# A nanobody against a putative addiction module antidote protein

A tyrosine sits in a helix of the target, with glutamates for neighbors and two histidines a little earlier in the chain. What does such a surface ask of a binder? The target is a putative addiction module antidote protein from Gammaproteobacteria, and the binder is a nanobody. Every structure and outcome here is computed, and none is measured.

Target sequence: MARNVRATHNEHLRDPEIAAEYLSEALQDGEAAVILMALRNIAEAQEDGISGLAQRSELGRESMYKMLSAAGNPKLSSFTKVIRGLGLKLKVESDFEHRPAI

Starting nanobody: EVQLVESGGGLVQPGGSLRLSCAASGFTFSKMVMYWVRQAPGKGLEWVATIFMRSGEAYYVDSVKGRFTISRDNAKKSLYLQMNSLRAEDTAVYYCARDEVLGDPDYPYGWGIDYRGQGTLVTVSS

Folding the sequences together gives this model.
Amino acid sequence: MARNVRATHNEHLRDPEIAAEYLSEALQDGEAAVILMALRNIAEAQEDGISGLAQRSELGRESMYKMLSAAGNPKLSSFTKVIRGLGLKLKVESDFEHRPAI
Amino acid sequence: EVQLVESGGGLVQPGGSLRLSCAASGFTFSKMVMYWVRQAPGKGLEWVATIFMRSGEAYYVDSVKGRFTISRDNAKKSLYLQMNSLRAEDTAVYYCARDEVLGDPDYPYGWGIDYRGQGTLVTVSS
Repeated sequence: MARNVRATHNEHLRDPEIAAEYLSEALQDGEAAVILMALRNIAEAQEDGISGLAQRSELGRESMYKMLSAAGNPKLSSFTKVIRGLGLKLKVESDFEHRPAI
Repeated sequence: EVQLVESGGGLVQPGGSLRLSCAASGFTFSKMVMYWVRQAPGKGLEWVATIFMRSGEAYYVDSVKGRFTISRDNAKKSLYLQMNSLRAEDTAVYYCARDEVLGDPDYPYGWGIDYRGQGTLVTVSS
């Protein structure tokens, strides 16, 4: 039975541990386009798709598609709703490498 | 140009071991999420393992957990797969691959996994 590369990628990203690591790597990159496209790939991997994630995140379906694009500019509240809808949480850690000396 | 060149495959008996290598060039290897994928005869492509660039965390398909280890050497631009306790069902062509989203934000995000080498054949047989 043939499986395409995208189906294999979606199965991989559906695992919440892997999704969390994937998004964390994108967040450390810091480029908005990379973050949003990483989130788009995770959203498309969901069993209920982007539409189902939009429902779970309490966001409009059209708003979800618009925000999860390279040119997207979501409100912070929308971003956090998507994170929560994915069953993920954000944690901020100290970056000791970039702390100014006292 | 991006190149991914796999090696280290061969014929091995069940329970044996192999180490696969992948030489990468044409992109910033140290900033790339890397994968091993495989294709058994008459079957589709199966994801095998992932290694992340910053955390170094590795993830595996359930059927290979505890037997396979993915690793990378950023100085040598090389990806590895140590395969132990090989089984007949591990017989496949193995491909090294890179992530399209995290590695190159300027290109379309249609596939997510970019493989392009000839692969290396692993045959597990008595």

Numbering runs sequentially along each chain and follows no antibody scheme. All substitutions are in the binder, and each candidate is compared with the parent sequence, the best design up to that point.

## Thr50Tyr and Gly110Trp

Thr50 in CDR2 hydrogen-bonds to the target's His12 and rests against it, while Gly110 in CDR3 has no steady partner. Is there room for two aromatic rings? The calculation strongly disfavors the pair and finds no reliable binding arrangement. Crowding is plausible, but either ring could be responsible.

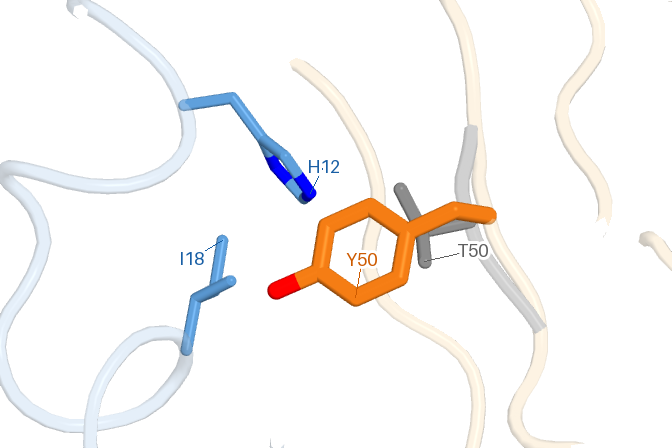
Thr50Tyr overlaid on the parent pose near target His12 and Ile18, with the old side chain gray, the new one orange and target residues blue. The close-ups each come from a single predicted structure, whose polar contacts are dashed; the discussion ignores those that don't recur across predictions.

## Phe52His and Gly110Asn

Phe52 in CDR2 lies across the target's Glu21, Tyr22 and Glu25. Can histidine stand in, with asparagine at the unengaged Gly110? The modelled interaction gets much weaker, and the binder's placement becomes uncertain. A smaller, polar ring may cover this helix poorly, although losing the flexible glycine could also matter.

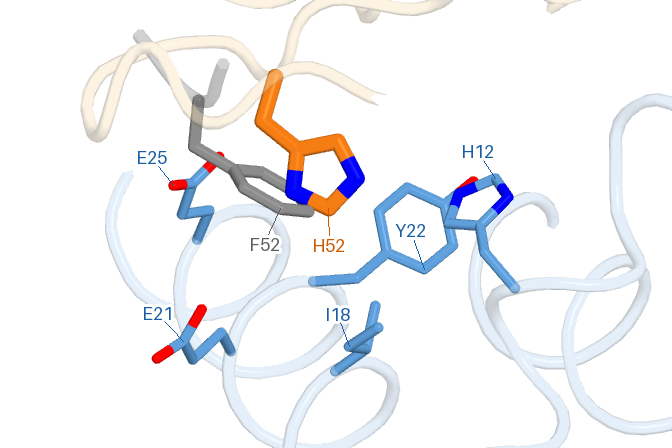
Phe52His with target His12, Ile18, Glu21, Tyr22 and Glu25.

## Leu102Ile and Tyr109His

In CDR3, Leu102 contacts the target's Tyr22 and Ala26, and Tyr109 grazes its Met37. What do an isomer and a smaller ring change? This candidate is inferior by the score and has no dependable pose. Isoleucine branches nearer the backbone and may fit less well, but its effect cannot be separated from histidine's.

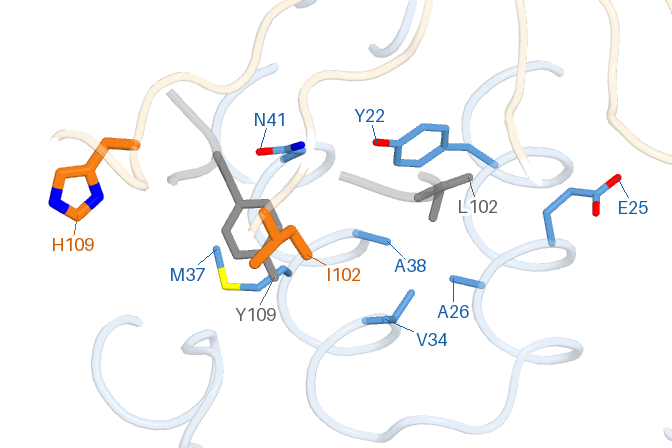
Leu102Ile and Tyr109His overlaid on the parent pose, near target Tyr22, Ala26 and Met37.

## Trp111Gly

Trp111 in CDR3 leans on the target's Val5 and Arg6. What happens when the whole side chain goes? The substitution is predicted to stabilize the complex, and this candidate becomes the parent sequence.

The Gly111 backbone hydrogen-bonds to target Asn4, and the binder's Tyr35, Arg54 and Glu100 gain hydrogen bonds to target His9, Gln28 and Asn4, respectively. The bulky ring may have kept the loop from settling against the target's N-terminal segment, so a side chain that makes contacts is not necessarily helping.

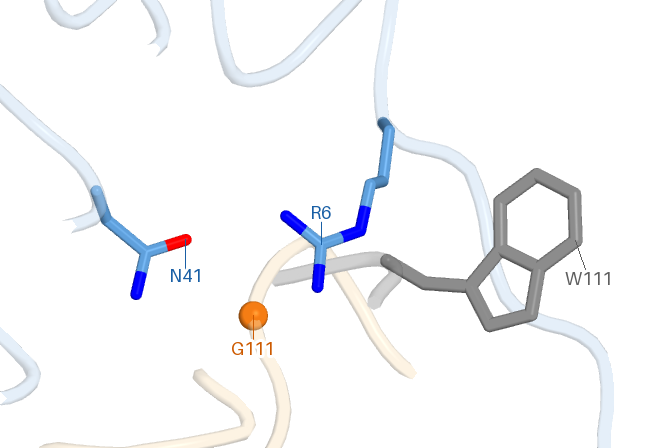
Trp111Gly near target Arg6 and Asn41, with the old binder overlaid on the new pose.

## Asp99Phe

Asp99 in CDR3 hydrogen-bonds to the target's His9 and Tyr22. Is a large hydrophobic ring a fair exchange? It is expected to reduce affinity greatly. Phe99 touches target Tyr22, Met37 and Asn41, but both hydrogen bonds disappear, and the binder's Leu102 loses target Tyr22 and Ala26. The position appears to need a small polar acceptor more than added surface.

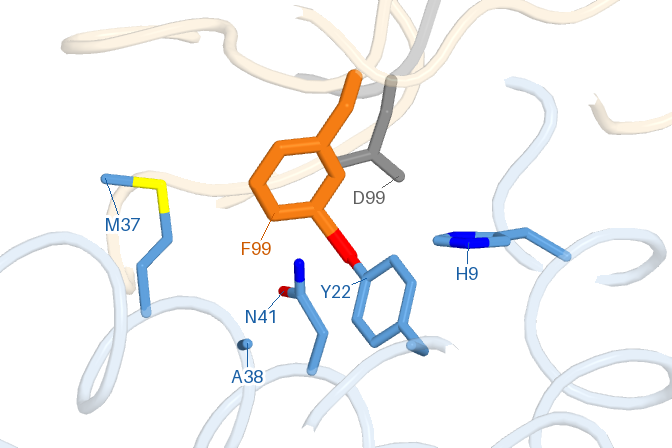
Asp99Phe among target His9, Tyr22, Met37, Ala38 and Asn41.

## Tyr59Lys and Glu100His

Tyr59 in CDR2 rests on the target's Ile18 and Glu21, and Glu100 in CDR3 hydrogen-bonds to its Asn4. How does a more positive binder fare beside an acidic helix? The calculation disfavors it. Lys59 keeps the Ile18 contact but forms no salt bridge, and His100 only brushes Asn4. Charge alone apparently does not repay the lost packing and hydrogen bonding.

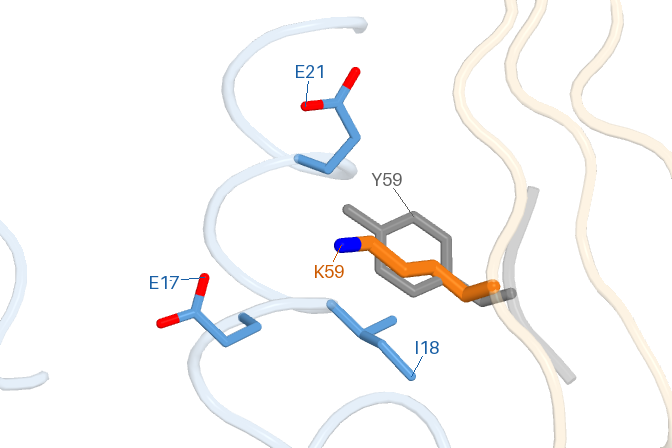
Tyr59Lys beside target Glu17, Ile18 and Glu21.

## Met53Gly and Gly112Tyr

Met53 in CDR2 contacts target Glu25, and the backbone of Gly112 in CDR3 hydrogen-bonds to target His9. What if one loop loses bulk and the other gains it? The score is about the same, so the parent sequence stays. Gly53 scarcely reaches Glu25, Tyr112 meets target Asn10 and Asn41, and the binder's Thr50 lets go of target His12. Gains and losses may cancel.

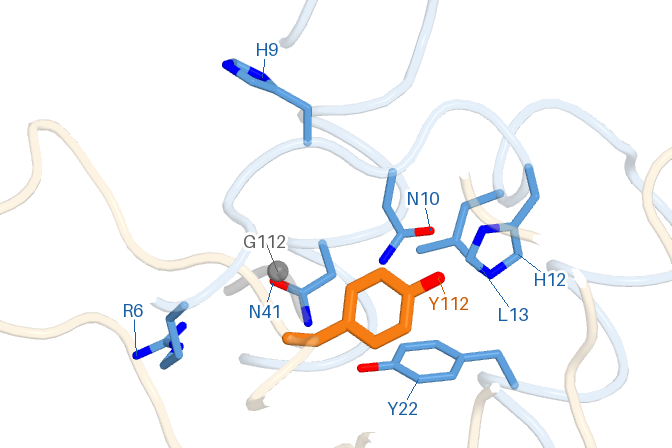
Gly112Tyr with target residues including His9, Asn10, His12 and Asn41.

## Asp114Met

Asp114 in CDR3 only skims the target's Ala2, Arg3 and Asn4. Does its identity matter? Methionine is predicted to destabilize the complex. It finds no steady partner and the pose shifts, breaking the hydrogen bonds from binder Thr50 to target His12 and from binder Asp99 to target His9. The aspartate may help indirectly, by shaping the loop.

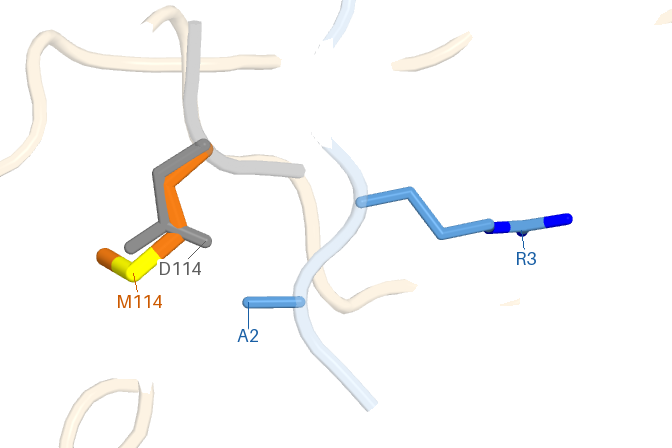
Asp114Met near target Ala2 and Arg3, with the old binder overlaid on the new pose.

## Met53Pro and Gly112Tyr

Suppose proline replaces Met53 against target Glu25, while tyrosine again replaces Gly112 beside target His9. Which way does the balance go? The modelled interaction is essentially unchanged, and neither substitution is kept. In a shifted pose, Pro53 still touches Glu25 and Tyr112 lies on target Arg6 and Thr8, while binder Tyr35 loses its bond to His9. One set of contacts seems to be traded for a comparable one.

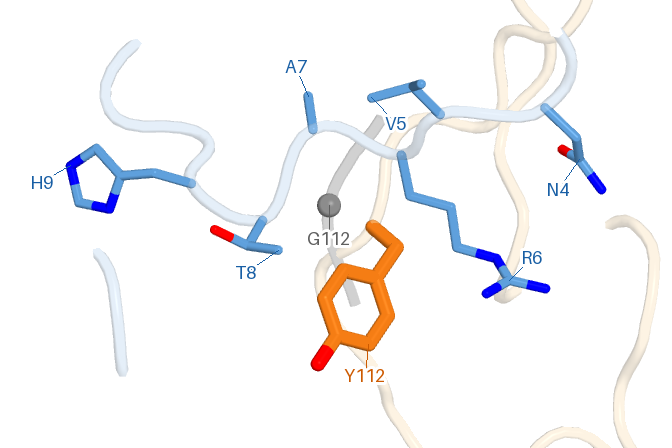
Gly112Tyr along the target segment from Asn4 to His9.

## Met53Gly and Glu57Lys

Glu57 in CDR2 sits against the target's Glu21, and Met53 against its Glu25. What follows from reversing the charge of the first and trimming the second to glycine? The pair is expected to enhance affinity, and both enter the parent sequence.

Lys57 forms a salt bridge with Glu21, while Gly53 hardly touches Glu25. Turning repulsion into attraction is the likeliest explanation, though no candidate tests the lysine alone.

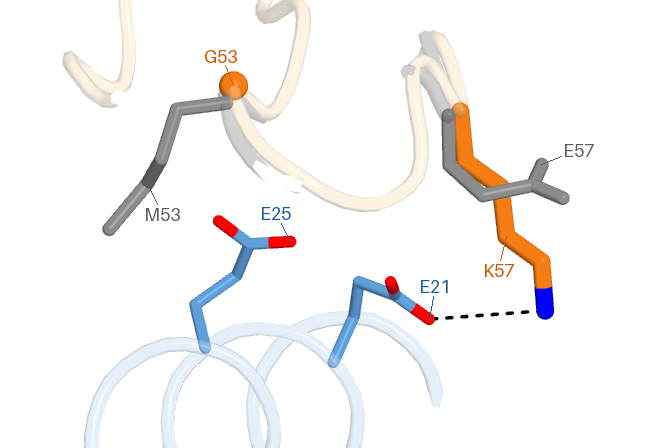
Glu57Lys and Met53Gly facing target Glu21 and Glu25.

## Lys31Leu and Met32Ala

In CDR1, Lys31 makes only glancing contact with target Glu25, and Met32 has no steady contact. Will substitutions this peripheral register? The candidate is superior by the score and becomes the parent sequence.

Neither new side chain adds a contact, so direct interactions do not explain the result. Elsewhere, binder Val33 and Gly53 engage Glu25, and binder Arg54 settles against target Asp29, perhaps through a small adjustment of neighboring loops.

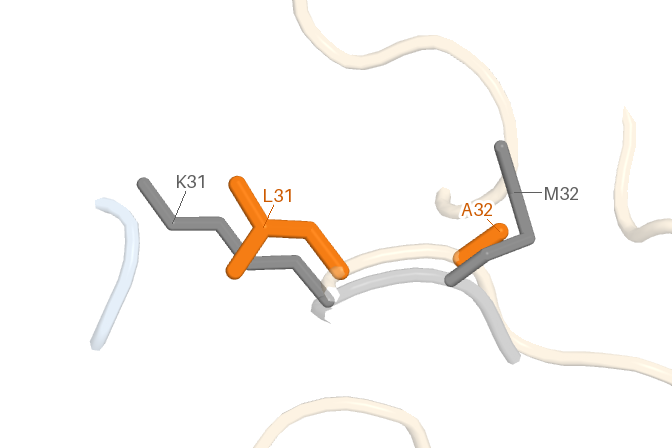
Lys31Leu and Met32Ala, with no target residue close enough to draw.

## Glu100Pro and Tyr109Phe

Glu100 hydrogen-bonds to target Asn4, and Tyr109 now touches target Ala70. How does a stiffer, less polar CDR3 do? The modelled interaction gets weaker. Neither replacement holds a steady contact, and binder Arg54 loses its salt bridge to target Asp29. The missing polar groups or proline's constraint on the backbone could each contribute.

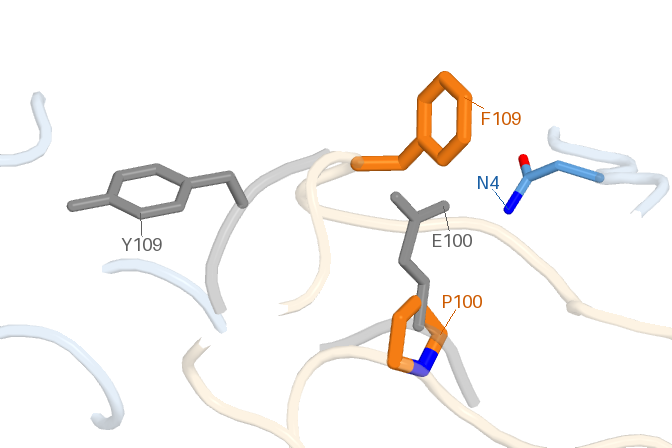
Glu100Pro and Tyr109Phe with target Asn4, the old binder overlaid on the new pose.

## Tyr35Gln and Ser55Tyr

Tyr35 in CDR1 hydrogen-bonds to the target's His9 and lies against its His12, while Ser55 in CDR2 bonds to its Glu21. What comes of removing one tyrosine and adding another? The calculation heavily disfavors this candidate and gives no trustworthy pose. Lost histidine packing and crowding at the helix are both possible causes.

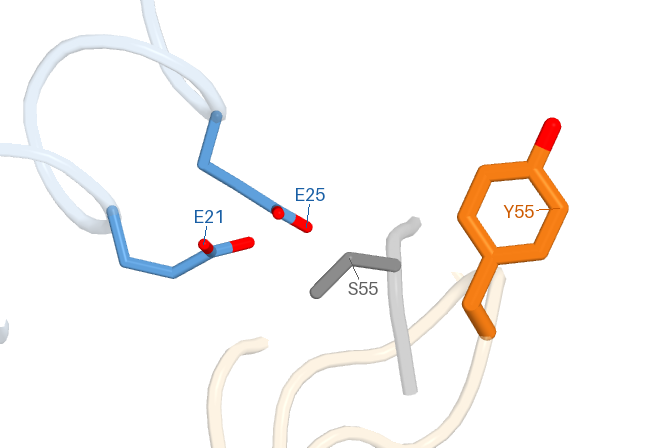
Ser55Tyr overlaid on the parent pose beside target Glu21 and Glu25.

## Phe52Gly and Tyr109Glu

Phe52 covers target Glu21, Tyr22 and Glu25, and Tyr109 meets target Ala70. Can the binder spare both rings? Their replacement is predicted to destabilize the complex severely, leaving no well-defined arrangement. Glycine probably leaves a gap over the helix, and glutamate may be unwelcome near an acidic site.

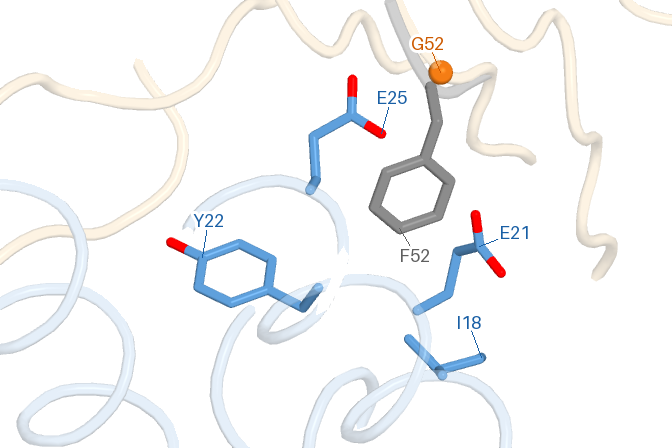
Phe52Gly overlaid on the parent pose with target Ile18, Glu21, Tyr22 and Glu25.

## Leu102Pro

Leu102 nestles against the target's Tyr22, Glu25 and Ala26. What does proline do in its place? It is expected to reduce affinity. Pro102 instead contacts target Ala33, Val34 and Met37, and binder Glu100 gains salt bridges to target Arg6 and Arg40. These new contacts apparently cannot make up for leucine's fit beside Tyr22.

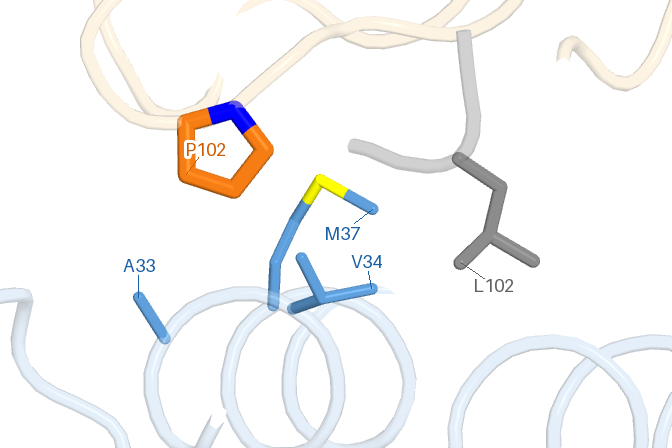
Leu102Pro near target Ala33, Val34 and Met37, with the old binder overlaid on the new pose.

## Asp99Phe and Leu102Tyr

Asp99 bonds to the target's His9 and Tyr22, and Leu102 adjoins that same tyrosine. What if both become aromatic? The candidate is far inferior by the score. Phe99 touches His9 and Tyr22 without hydrogen bonds, and Tyr102 merely grazes target Met37. Given its earlier result alone, Asp99Phe may suffice to explain the drop.

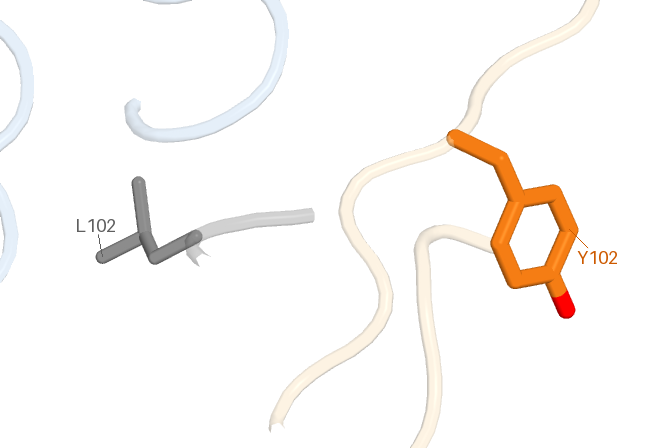
Leu102Tyr, with the old binder overlaid on the new pose and no target residue close enough to draw.

## Tyr35His and Ile113Asn

Tyr35 engages target His9 and His12, while Ile113 in CDR3 contacts target Val5 and His9 and pairs its backbone with that of Val5. How are smaller, polar residues received? The calculation has no clear preference, and the parent sequence stands.

The pose shifts, with His35 against His9 and Asn113 disengaged. Binder Tyr59 gains a hydrogen bond to target Glu21 and binder Val101 reaches target Val34, which may offset the losses.

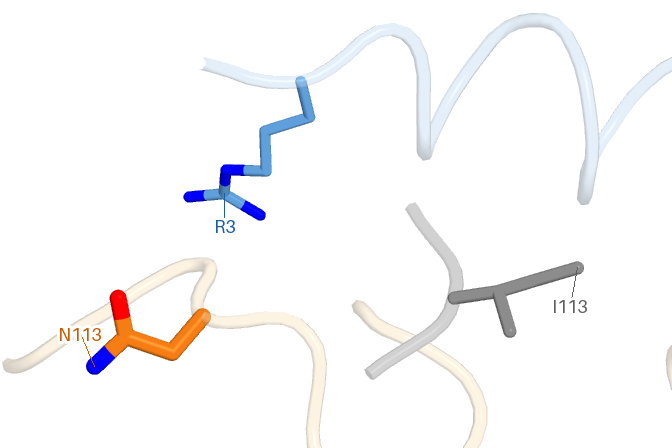
Ile113Asn near target Arg3, with the old binder overlaid on the new pose.

## What does this target want?

The best design carries Lys31Leu, Met32Ala, Met53Gly, Glu57Lys and Trp111Gly, and the calculation strongly favors it over the start.

Its sequence: EVQLVESGGGLVQPGGSLRLSCAASGFTFSLAVMYWVRQAPGKGLEWVATIFGRSGKAYYVDSVKGRFTISRDNAKKSLYLQMNSLRAEDTAVYYCARDEVLGDPDYPYGGGIDYRGQGTLVTVSS

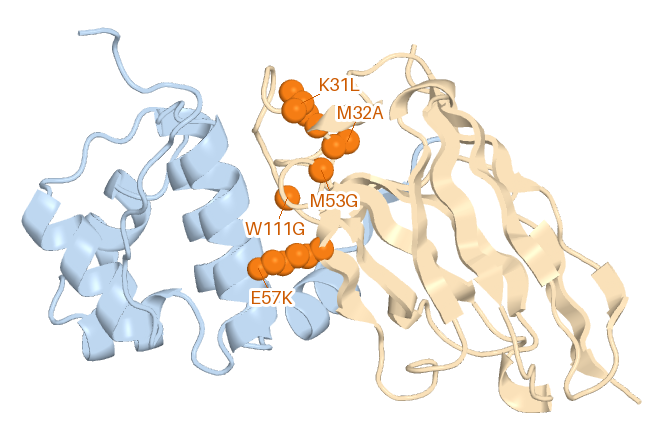
The whole final complex, with the target pale blue, the binder pale orange and side chains that differ from the start as orange spheres.

The predictions favor a binder that surrounds the target's Tyr22 with a phenyl ring at position 52, a leucine at 102 and an aspartate at 99 that also bonds to target His9. Single substitutions support the last two, whereas Phe52 is only ever changed alongside another residue.

Along the target's acidic stretch, they favor well-placed positive charges and hydrogen-bond donors: binder Lys57 and Ser55 at target Glu21, and binder Arg54 at target Glu25 and Asp29. Binder Tyr35 and Thr50 meet the target's histidines, though some candidates give up their hydrogen bonds at no net cost.

At the target's N-terminal strand, the preference is for close backbone contact. In the best model, binder Gly111, Ile113 and Tyr115 all bond to this strand through their backbones, and binder Glu100 holds target Asn4.

The predictions argue against tryptophan at binder position 111, phenylalanine at 99, proline at 102 and methionine at 114. Paired substitutions also suggest caution with tyrosine at 50 or 55, and with replacing Tyr59, Glu100, Tyr109 or Gly110.